# Design review: a minibinder for a bacterial 16S rRNA methyltransferase

The starting design was an 89-residue minibinder that lay with its first two helices against a bacterial 16S rRNA (cytosine(1402)-N(4))-methyltransferase, or possibly one domain of it. All structures and effects on binding described here came from computational prediction, not from laboratory measurement.

Target sequence: MSHKVSRHLRIEVATYDRKIRQFVPGYETMLGIASALAAEVKPGHVLDLGSGSGGLSEALLSYPEIGIVELWDIDPEMLEHAQIRLSDYGERTRIELRSFNDPFPACDAITACISLHHVPSLEKKQALYQRAYNALRPGGIFVNADAAVPTHGKEKERLYRYWARHLVASGIPEGRAWQHFEEWAEEDSYFSLTEELAALSAAGFDAHCVWREGPSAVLLGRRL

Starting binder: SRKRRALNLILRLVIRQAAGPNSEELVALGIKYLKRKGISIEDVKKRFEKVMKRAAKGMSKSQAKSVAKKVRKIIEEVYDSDDDDDDDD

The two are predicted to dock like this:
């Protein structure tokens, strides 16, 4: 293994980390809360959906109570970055080129951070939550850390103004911030906090919003 | 090397994906990534056979045959394709 190649890939991971913090209000807090919640149930097997370069997976692995973290993503480049990032954890990691539409393995916790907004409708999101509920062992938990924003109305406008202020504070010109939202809307689907909690409850979870900052939220579903 | 590491990782992942249902798109995405990294079709094919032989130990003969056929086909299709030049990173 070449040290120059590993250094280059670690620089790419660090760049991705800066970008996600630039775009996502409260990202550090989201990682901290999501990983701590999962660790509380001492899971032998955590499934991290849309794991990207492994930011949440790394936070999970910092807890010795967690056995194996299985990383799912459809982007092979992100998975290569995750392998480099997580290389010191050895067999406590399992990286898979998989979609969150693939059948879930039985597990003790399922986590997602900044990934499930790619599910294109509330109906499909509720179906995903049902599959997650069915895959979790009793006592298991589901954590979704993502934006929760109404599809229209004054609250949507207020949350996007907060989001724009975050982007501006992170160095993105305001006009560009609004251009980003328009571009994201072509591929991203956000739903209100109320709709998200209802979808989790309909799937059988004891559902909670445990943290919120502007558009950002951490949602917890317990399988009792 | 970086190319060797990517080659081994991605081939292992696409074999495991191909063993599951309805996975041709994700297998193709994995192979497209190898092509984008500049790995020759000859190197991909050679390494694939080694990785597949090891993976086959955990499969039935019919499953191993089906997975290998699927991945070999996709390797050929991806490397014969004109649409591999999208380099938006």
């Amino acid at each position: 293994m070449s040290h120059k190649v590993s250094r280059h890939l670690r620089i790419e991971v660090a760049t991705y980390d800066r970008k996600i913090r630039q775009f996502v209000p409260g990202y550090e807090t989201m990682l901290g809360i999501a990983s701590a919640l999962a660790a509380e149930v001492k899971p032998g097997h955590v499934l991290d959906l849309g794991s990207g370069s492994g930011g949440l997976s790394e936070a999970l692995l910092s807890y010795p109570e967690i056995g194996i973290v299985e990383l799912w993503d459809i982007d092979p480049e992100m998975l290569e970055h995750a392998q480099i990032r997580l290389s010191d954890y050895g067999e406590r990691t399992r990286i898979e080129l998989r979609s969150f539409n693939d059948p879930f393995p039985a597990c003790d916790a399922i986590t997602a951070c900044i990934s499930l907004h790619h599910v294109p409708s509330l109906e499909k999101k509720q179906a995903l939550y049902q599959r997650a509920y069915n895959a979790l062992r009793p006592g298991g938990i589901f954590v979704n850390a993502d934006a929760a924003v109404p599809t229209h109305g004054k609250e949507k406008e207020r949350l996007y103004r907060y989001w724009a202020r975050h982007l501006v504070a992170s160095g993105i010109p305001e006009g560009r911030a609004w251009q980003h939202f328009e571009e994201w809307a072509e591929e991203d689907s956000y739903f209100s906090l109320t709709e998200e909690l209802a979808a989790l409850s309909a799937a059988g979870f004891d559902a909670h919003c445990v943290w919120r900052e502007g558009p950002s939220a951490v949602l917890l579903g317990r399988r009792l | 090397s970086r190319k060797r590491r990517a080659l081994n990782l991605i081939l292992r992942l696409v074999i495991r994906q191909a063993a599951g249902p309805n996975s041709e798109e994700l297998v193709a995405l994995g192979i497209k990534y190898l092509k984008r990294k500049g790995i020759s079709i000859e190197d991909v094919k050679k390494r694939f056979e080694k990785v597949m032989k090891r993976a086959a130990k955990g499969m039935s003969k019919s499953q191993a045959k089906s997975v290998a056929k699927k991945v070999r086909k996709i390797i050929e299709e991806v490397y014969d394709s004109d649409d591999d030049d999208d380099d938006d990173d």

On the binder's first helix, L9 rested against target E80 and Q83, I10 against P76, and L13 against L79, I95 and L97. Binder R16 formed a salt bridge with target E96 and a hydrogen bond to the backbone of I95, while Q17 hydrogen-bonded to R98 and D102. Near the start of that helix, binder R2 and R5 met target V5 and I84, respectively.

On the second helix, binder L26 lay against target I74 and R98. Binder Y33 covered target P76 and E77 and hydrogen-bonded to E80, which also formed a salt bridge with binder K37.

Each candidate was made from, and compared with, the best design up to that point, called the reference.

## 1. L9→F

Applied to the starting design, L9→F was predicted to favor binding. The leucine, on the first helix, had reached target E80 and Q83. Phenylalanine kept both and extended to L79 and I95, so its larger ring probably covered hydrophobic surface that leucine had left open. Nearby, binder L13 gained contact with target E96, and binder I10 lost contact with P76. This candidate became the reference.

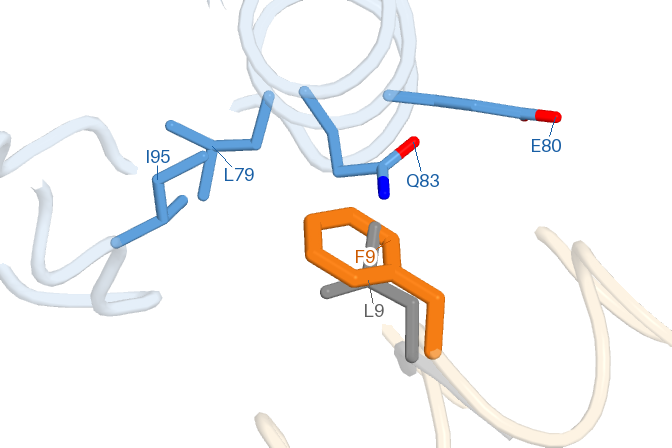
Binder L9→F beside target L79, E80, Q83 and I95, with the old side chain in gray, the new one in orange and target residues in blue. Dashes in these pictures mark polar contacts in a single prediction; the text counts only contacts that most of the models share.

## 2. R5→K

R5→K left predicted binding to the target essentially unchanged. In the reference, this first-helix arginine only grazed target S2, and lysine made no lasting contact. The swap preserved the positive charge at a position that apparently had little to lose. Arginine stayed.

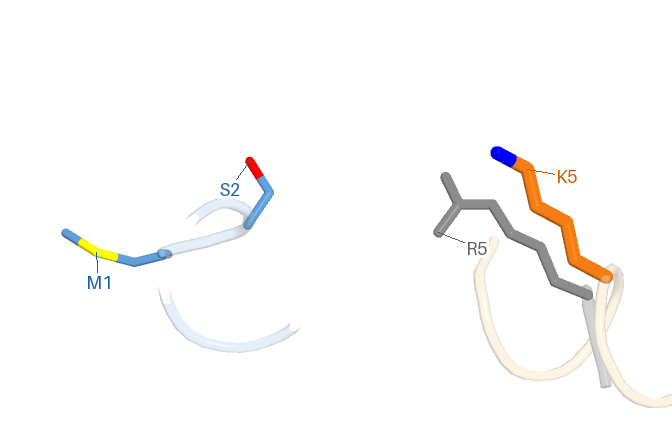
Binder R5→K with target M1 and S2.

## 3. L29→R

Carrying L29→R, the binder formed a stronger modelled interaction with the target than the reference did. From the second helix, leucine had only brushed target I74 and P76. Arginine settled against both and hydrogen-bonded to the I74 backbone, while binder L26 gained contact with target L97. The longer side chain plausibly closed a gap, laying its carbon stem along the nonpolar residues. The change was carried forward with F9.

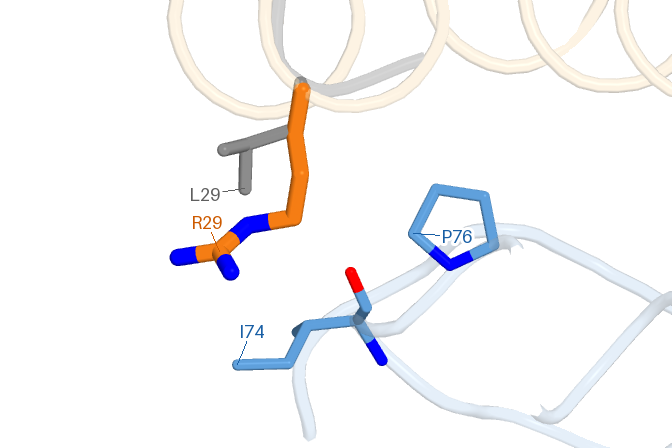
Binder L29→R with target I74 and P76.

## 4. S60→T

With S60→T, the binder was expected to bind the target much as before. Neither serine nor threonine made steady target contact from this loop, so the added methyl group had nothing on the target to act on. The reference was retained.

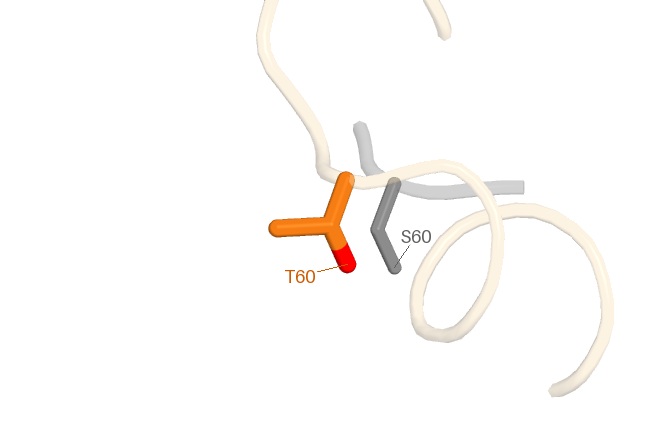
Binder S60→T, with no target residue close enough to be drawn.

## 5. V51→L

The V51→L candidate's computed grip on the target was about as tight as before. Position 51, on the third helix, was out of contact with the target with either side chain. Elsewhere, binder Y33 added packing against target E80, and binder R29 lost its hydrogen bond to the I74 backbone, with no evident net effect. Valine was kept.

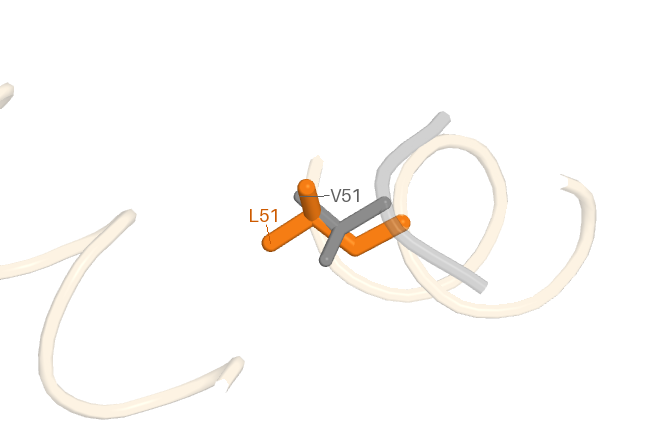
Binder V51→L, with no target residue near enough to appear.

## 6. L26→Y

Predicted binding after L26→Y was far weaker. Leucine had nestled from the second helix against target I74, L97 and R98. Tyrosine still met I74 but gave up L97 and R98 and touched S99 instead. The likely explanation was that a long, rigid ring with a polar tip could not fit where the compact, branched leucine had sat. The change was discarded.

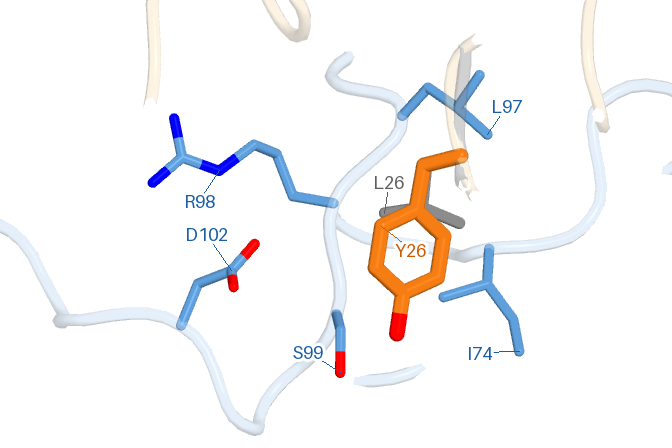
Binder L26→Y among target I74, L97, R98, S99 and D102.

## 7. D89→P

Applied to the reference, D89→P was binding-neutral in the prediction. This last residue of the binder's acidic tail had no stable target contact before or after. Elsewhere, binder R2 gained contact with target L9 and a salt bridge with E12, and binder Y33 packed against E80. These additions brought no clear benefit, and the change was not kept.

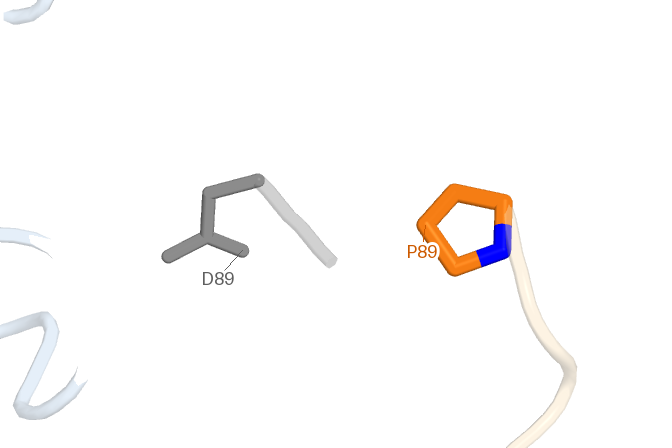
Binder D89→P, with the old binder laid onto the new pose and no target residue close enough to be drawn.

## 8. R2→Y

R2→Y left modelled binding about where it was. At the start of the first helix, arginine had leaned on target V5, and tyrosine reached both V5 and target L9. Meanwhile, binder K37 lost its salt bridge with target E80. The gain and loss may have offset each other, or neither may have mattered much. The reference stood.

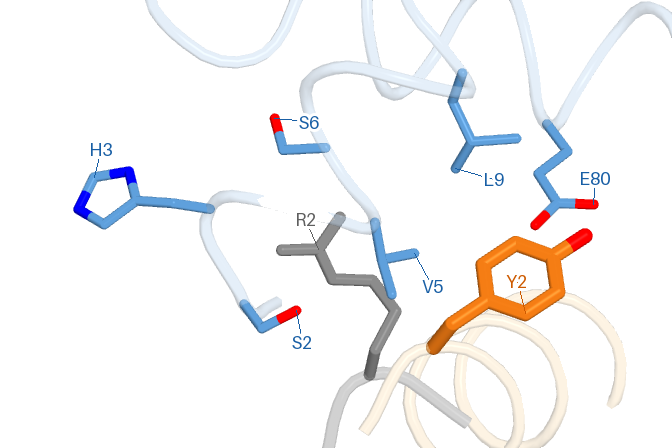
Binder R2→Y with target S2, H3, V5, S6, L9 and E80.

## 9. R2→V

Carrying R2→V, the binder made a predicted interaction that roughly matched that of the reference. Valine touched target V5, just as arginine had. That a small nonpolar side chain could stand in for a long charged one suggested that this position contributed little. The change was not adopted.

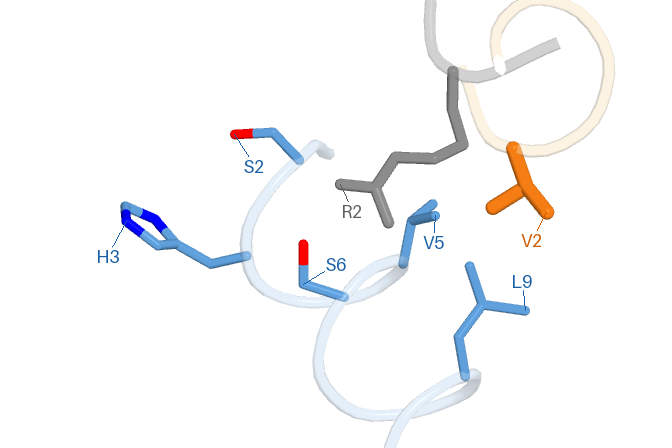
Binder R2→V with target S2, H3, V5, S6 and L9.

## 10. G20→I

With G20→I, the binder was predicted to bind the target more avidly. Glycine, in the loop between the first two helices, had offered no side chain and made no steady contact. Isoleucine packed against target R98 and D102, probably helping by covering their carbon portions and extending the interface. Binder Q17 also regained the hydrogen bond to D102 seen in the starting design.

Binder R29 lost its hydrogen bond to the target's I74 backbone, which suggested that its packing mattered more than that bond. This candidate, carrying F9, I20 and R29, became the reference.

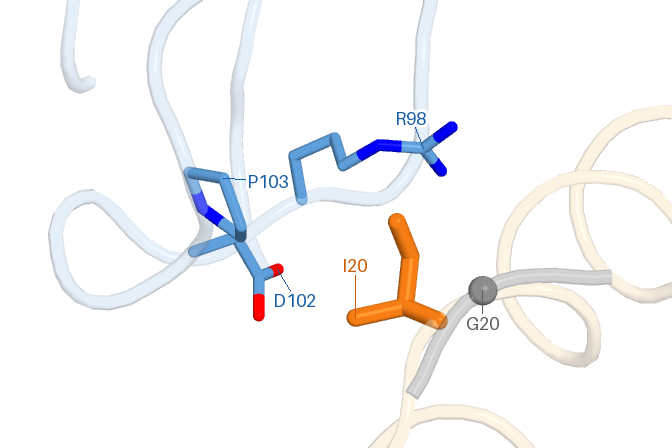
Binder G20→I with target R98, D102 and P103.

## 11. Y33→R

The Y33→R candidate's predicted grip was far looser than before. Tyrosine had lain from the second helix across target P76, E77 and E80, hydrogen-bonding to E80. With arginine, the binder could not be placed reliably on the target, so no new contacts could be read. A positive charge might have seemed a match for the glutamates, but it apparently could not replace a flat ring against the proline and its neighbors. Tyrosine stayed.

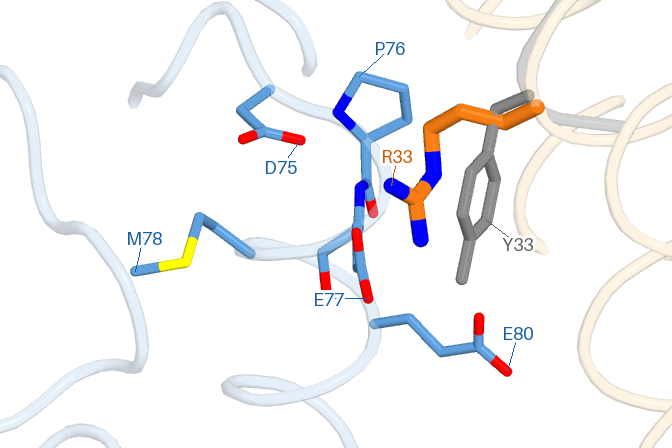
Binder Y33→R, with the variant laid onto the earlier design's pose, beside target D75, P76, E77, M78 and E80.

## 12. Y33→W

Computed binding after Y33→W was about the same. Tryptophan covered target P76, E77 and E80 as tyrosine had, but hydrogen-bonded to E77 instead of E80. Binder L13 lost contact with target E96, and the salt bridge from binder K37 to E80 disappeared. The site seemed to accept a larger ring without rewarding it, and the reference was retained.

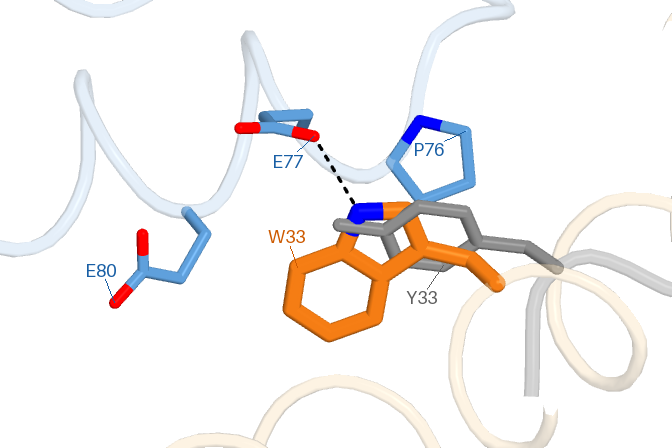
Binder Y33→W with target P76, E77 and E80.

## 13. R2→L

Applied to the reference, R2→L had no appreciable predicted effect on binding. In this reference, binder R2 no longer held any steady target contact. Leucine restored the contact with target V5, but this peripheral packing appeared to be worth little. The change was set aside.

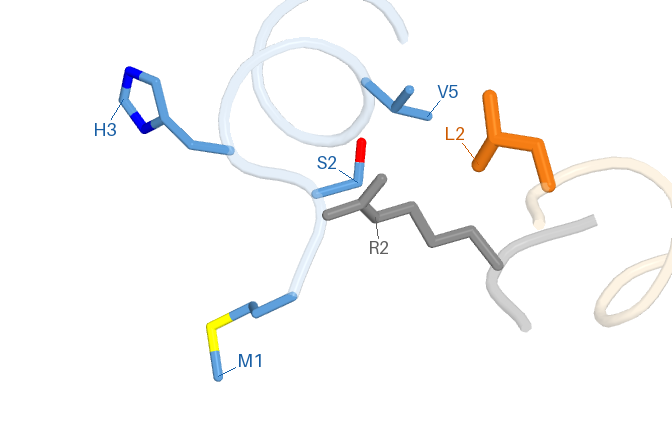
Binder R2→L with target M1, S2, H3 and V5.

## 14. R2→Y with I20 in place

R2→Y, now made in the reference carrying I20, left predicted binding essentially unchanged. Where arginine had no lasting contact, tyrosine packed against target V5 and L9 and hydrogen-bonded to E80. As in candidate 8, binder K37 lost its salt bridge to E80. More contacts at position 2 again brought no overall gain, and arginine remained.

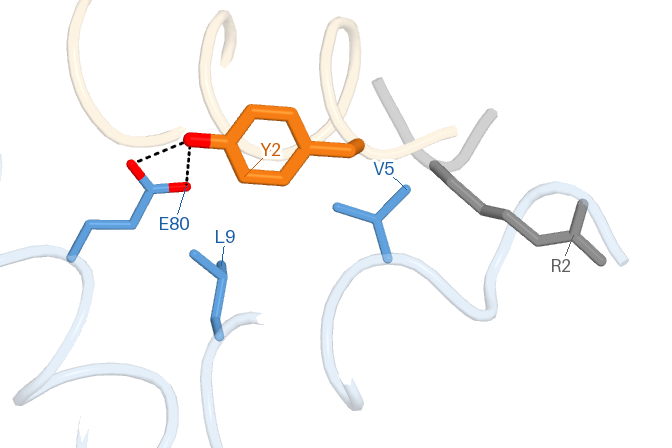
Binder R2→Y, with the old binder laid onto the new pose, beside target V5, L9 and E80.

## 15. Y33→F

Carrying Y33→F, the binder had a modelled interaction on a par with that of the reference. Phenylalanine kept the packing against target P76, E77 and E80 but, lacking the hydroxyl, lost the hydrogen bond to E80. Together with the tryptophan and arginine results, this pointed to the aromatic ring as the important feature. The reference was unchanged.

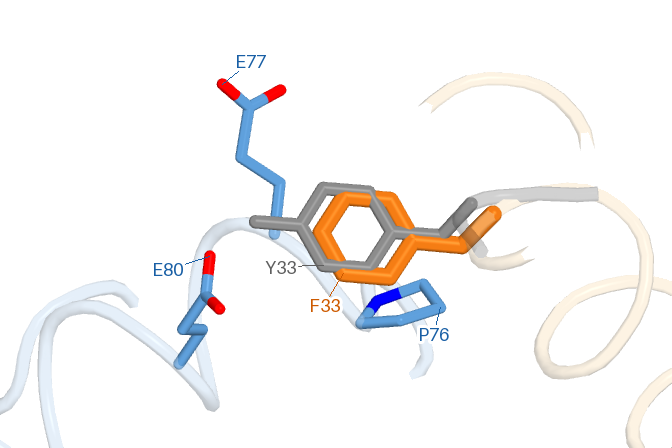
Binder Y33→F with target P76, E77 and E80.

## The final design and what the target wants

The best design overall was candidate 10, combining L9→F, G20→I and L29→R. Its predicted binding was far stronger than that of the starting design, and its interface was modelled with confidence.

Final binder: SRKRRALNFILRLVIRQAAIPNSEELVARGIKYLKRKGISIEDVKKRFEKVMKRAAKGMSKSQAKSVAKKVRKIIEEVYDSDDDDDDDD

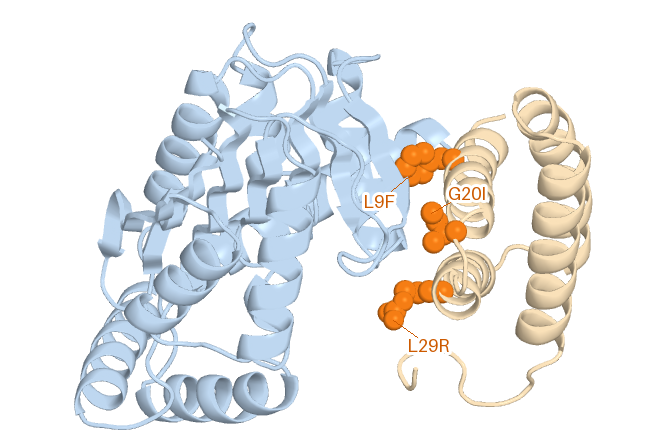
The whole final complex, with the target in pale blue, the binder in pale orange and the side chains that differ from the start as orange spheres.

The predictions favored close packing across the target's helical stretch from P76 to Q83, its strand from I95 to L97, and the adjoining loop residues I74, R98 and D102. On the binder, that meant phenylalanine at position 9 to reach target L79 and I95, isoleucine at 20 against R98 and D102, and a long side chain such as arginine at 29 across I74 and P76. They also favored keeping a compact leucine at 26 against target I74, L97 and R98, and an aromatic ring at 33 over P76, E77 and E80, where tyrosine, tryptophan and phenylalanine served about equally.

Binder I10 (back against target P76), L13, R16, Q17 and K37 completed the final interface. None was changed, so their side-chain preferences remained untested, although the K37 salt bridge was repeatedly lost without a net predicted penalty.

The changes tried at binder positions 2, 5, 51, 60 and 89 made little predicted difference. The ones to avoid, by these predictions, were a bulky tyrosine at 26 and trading the ring at 33 for arginine, even beside the target's glutamates.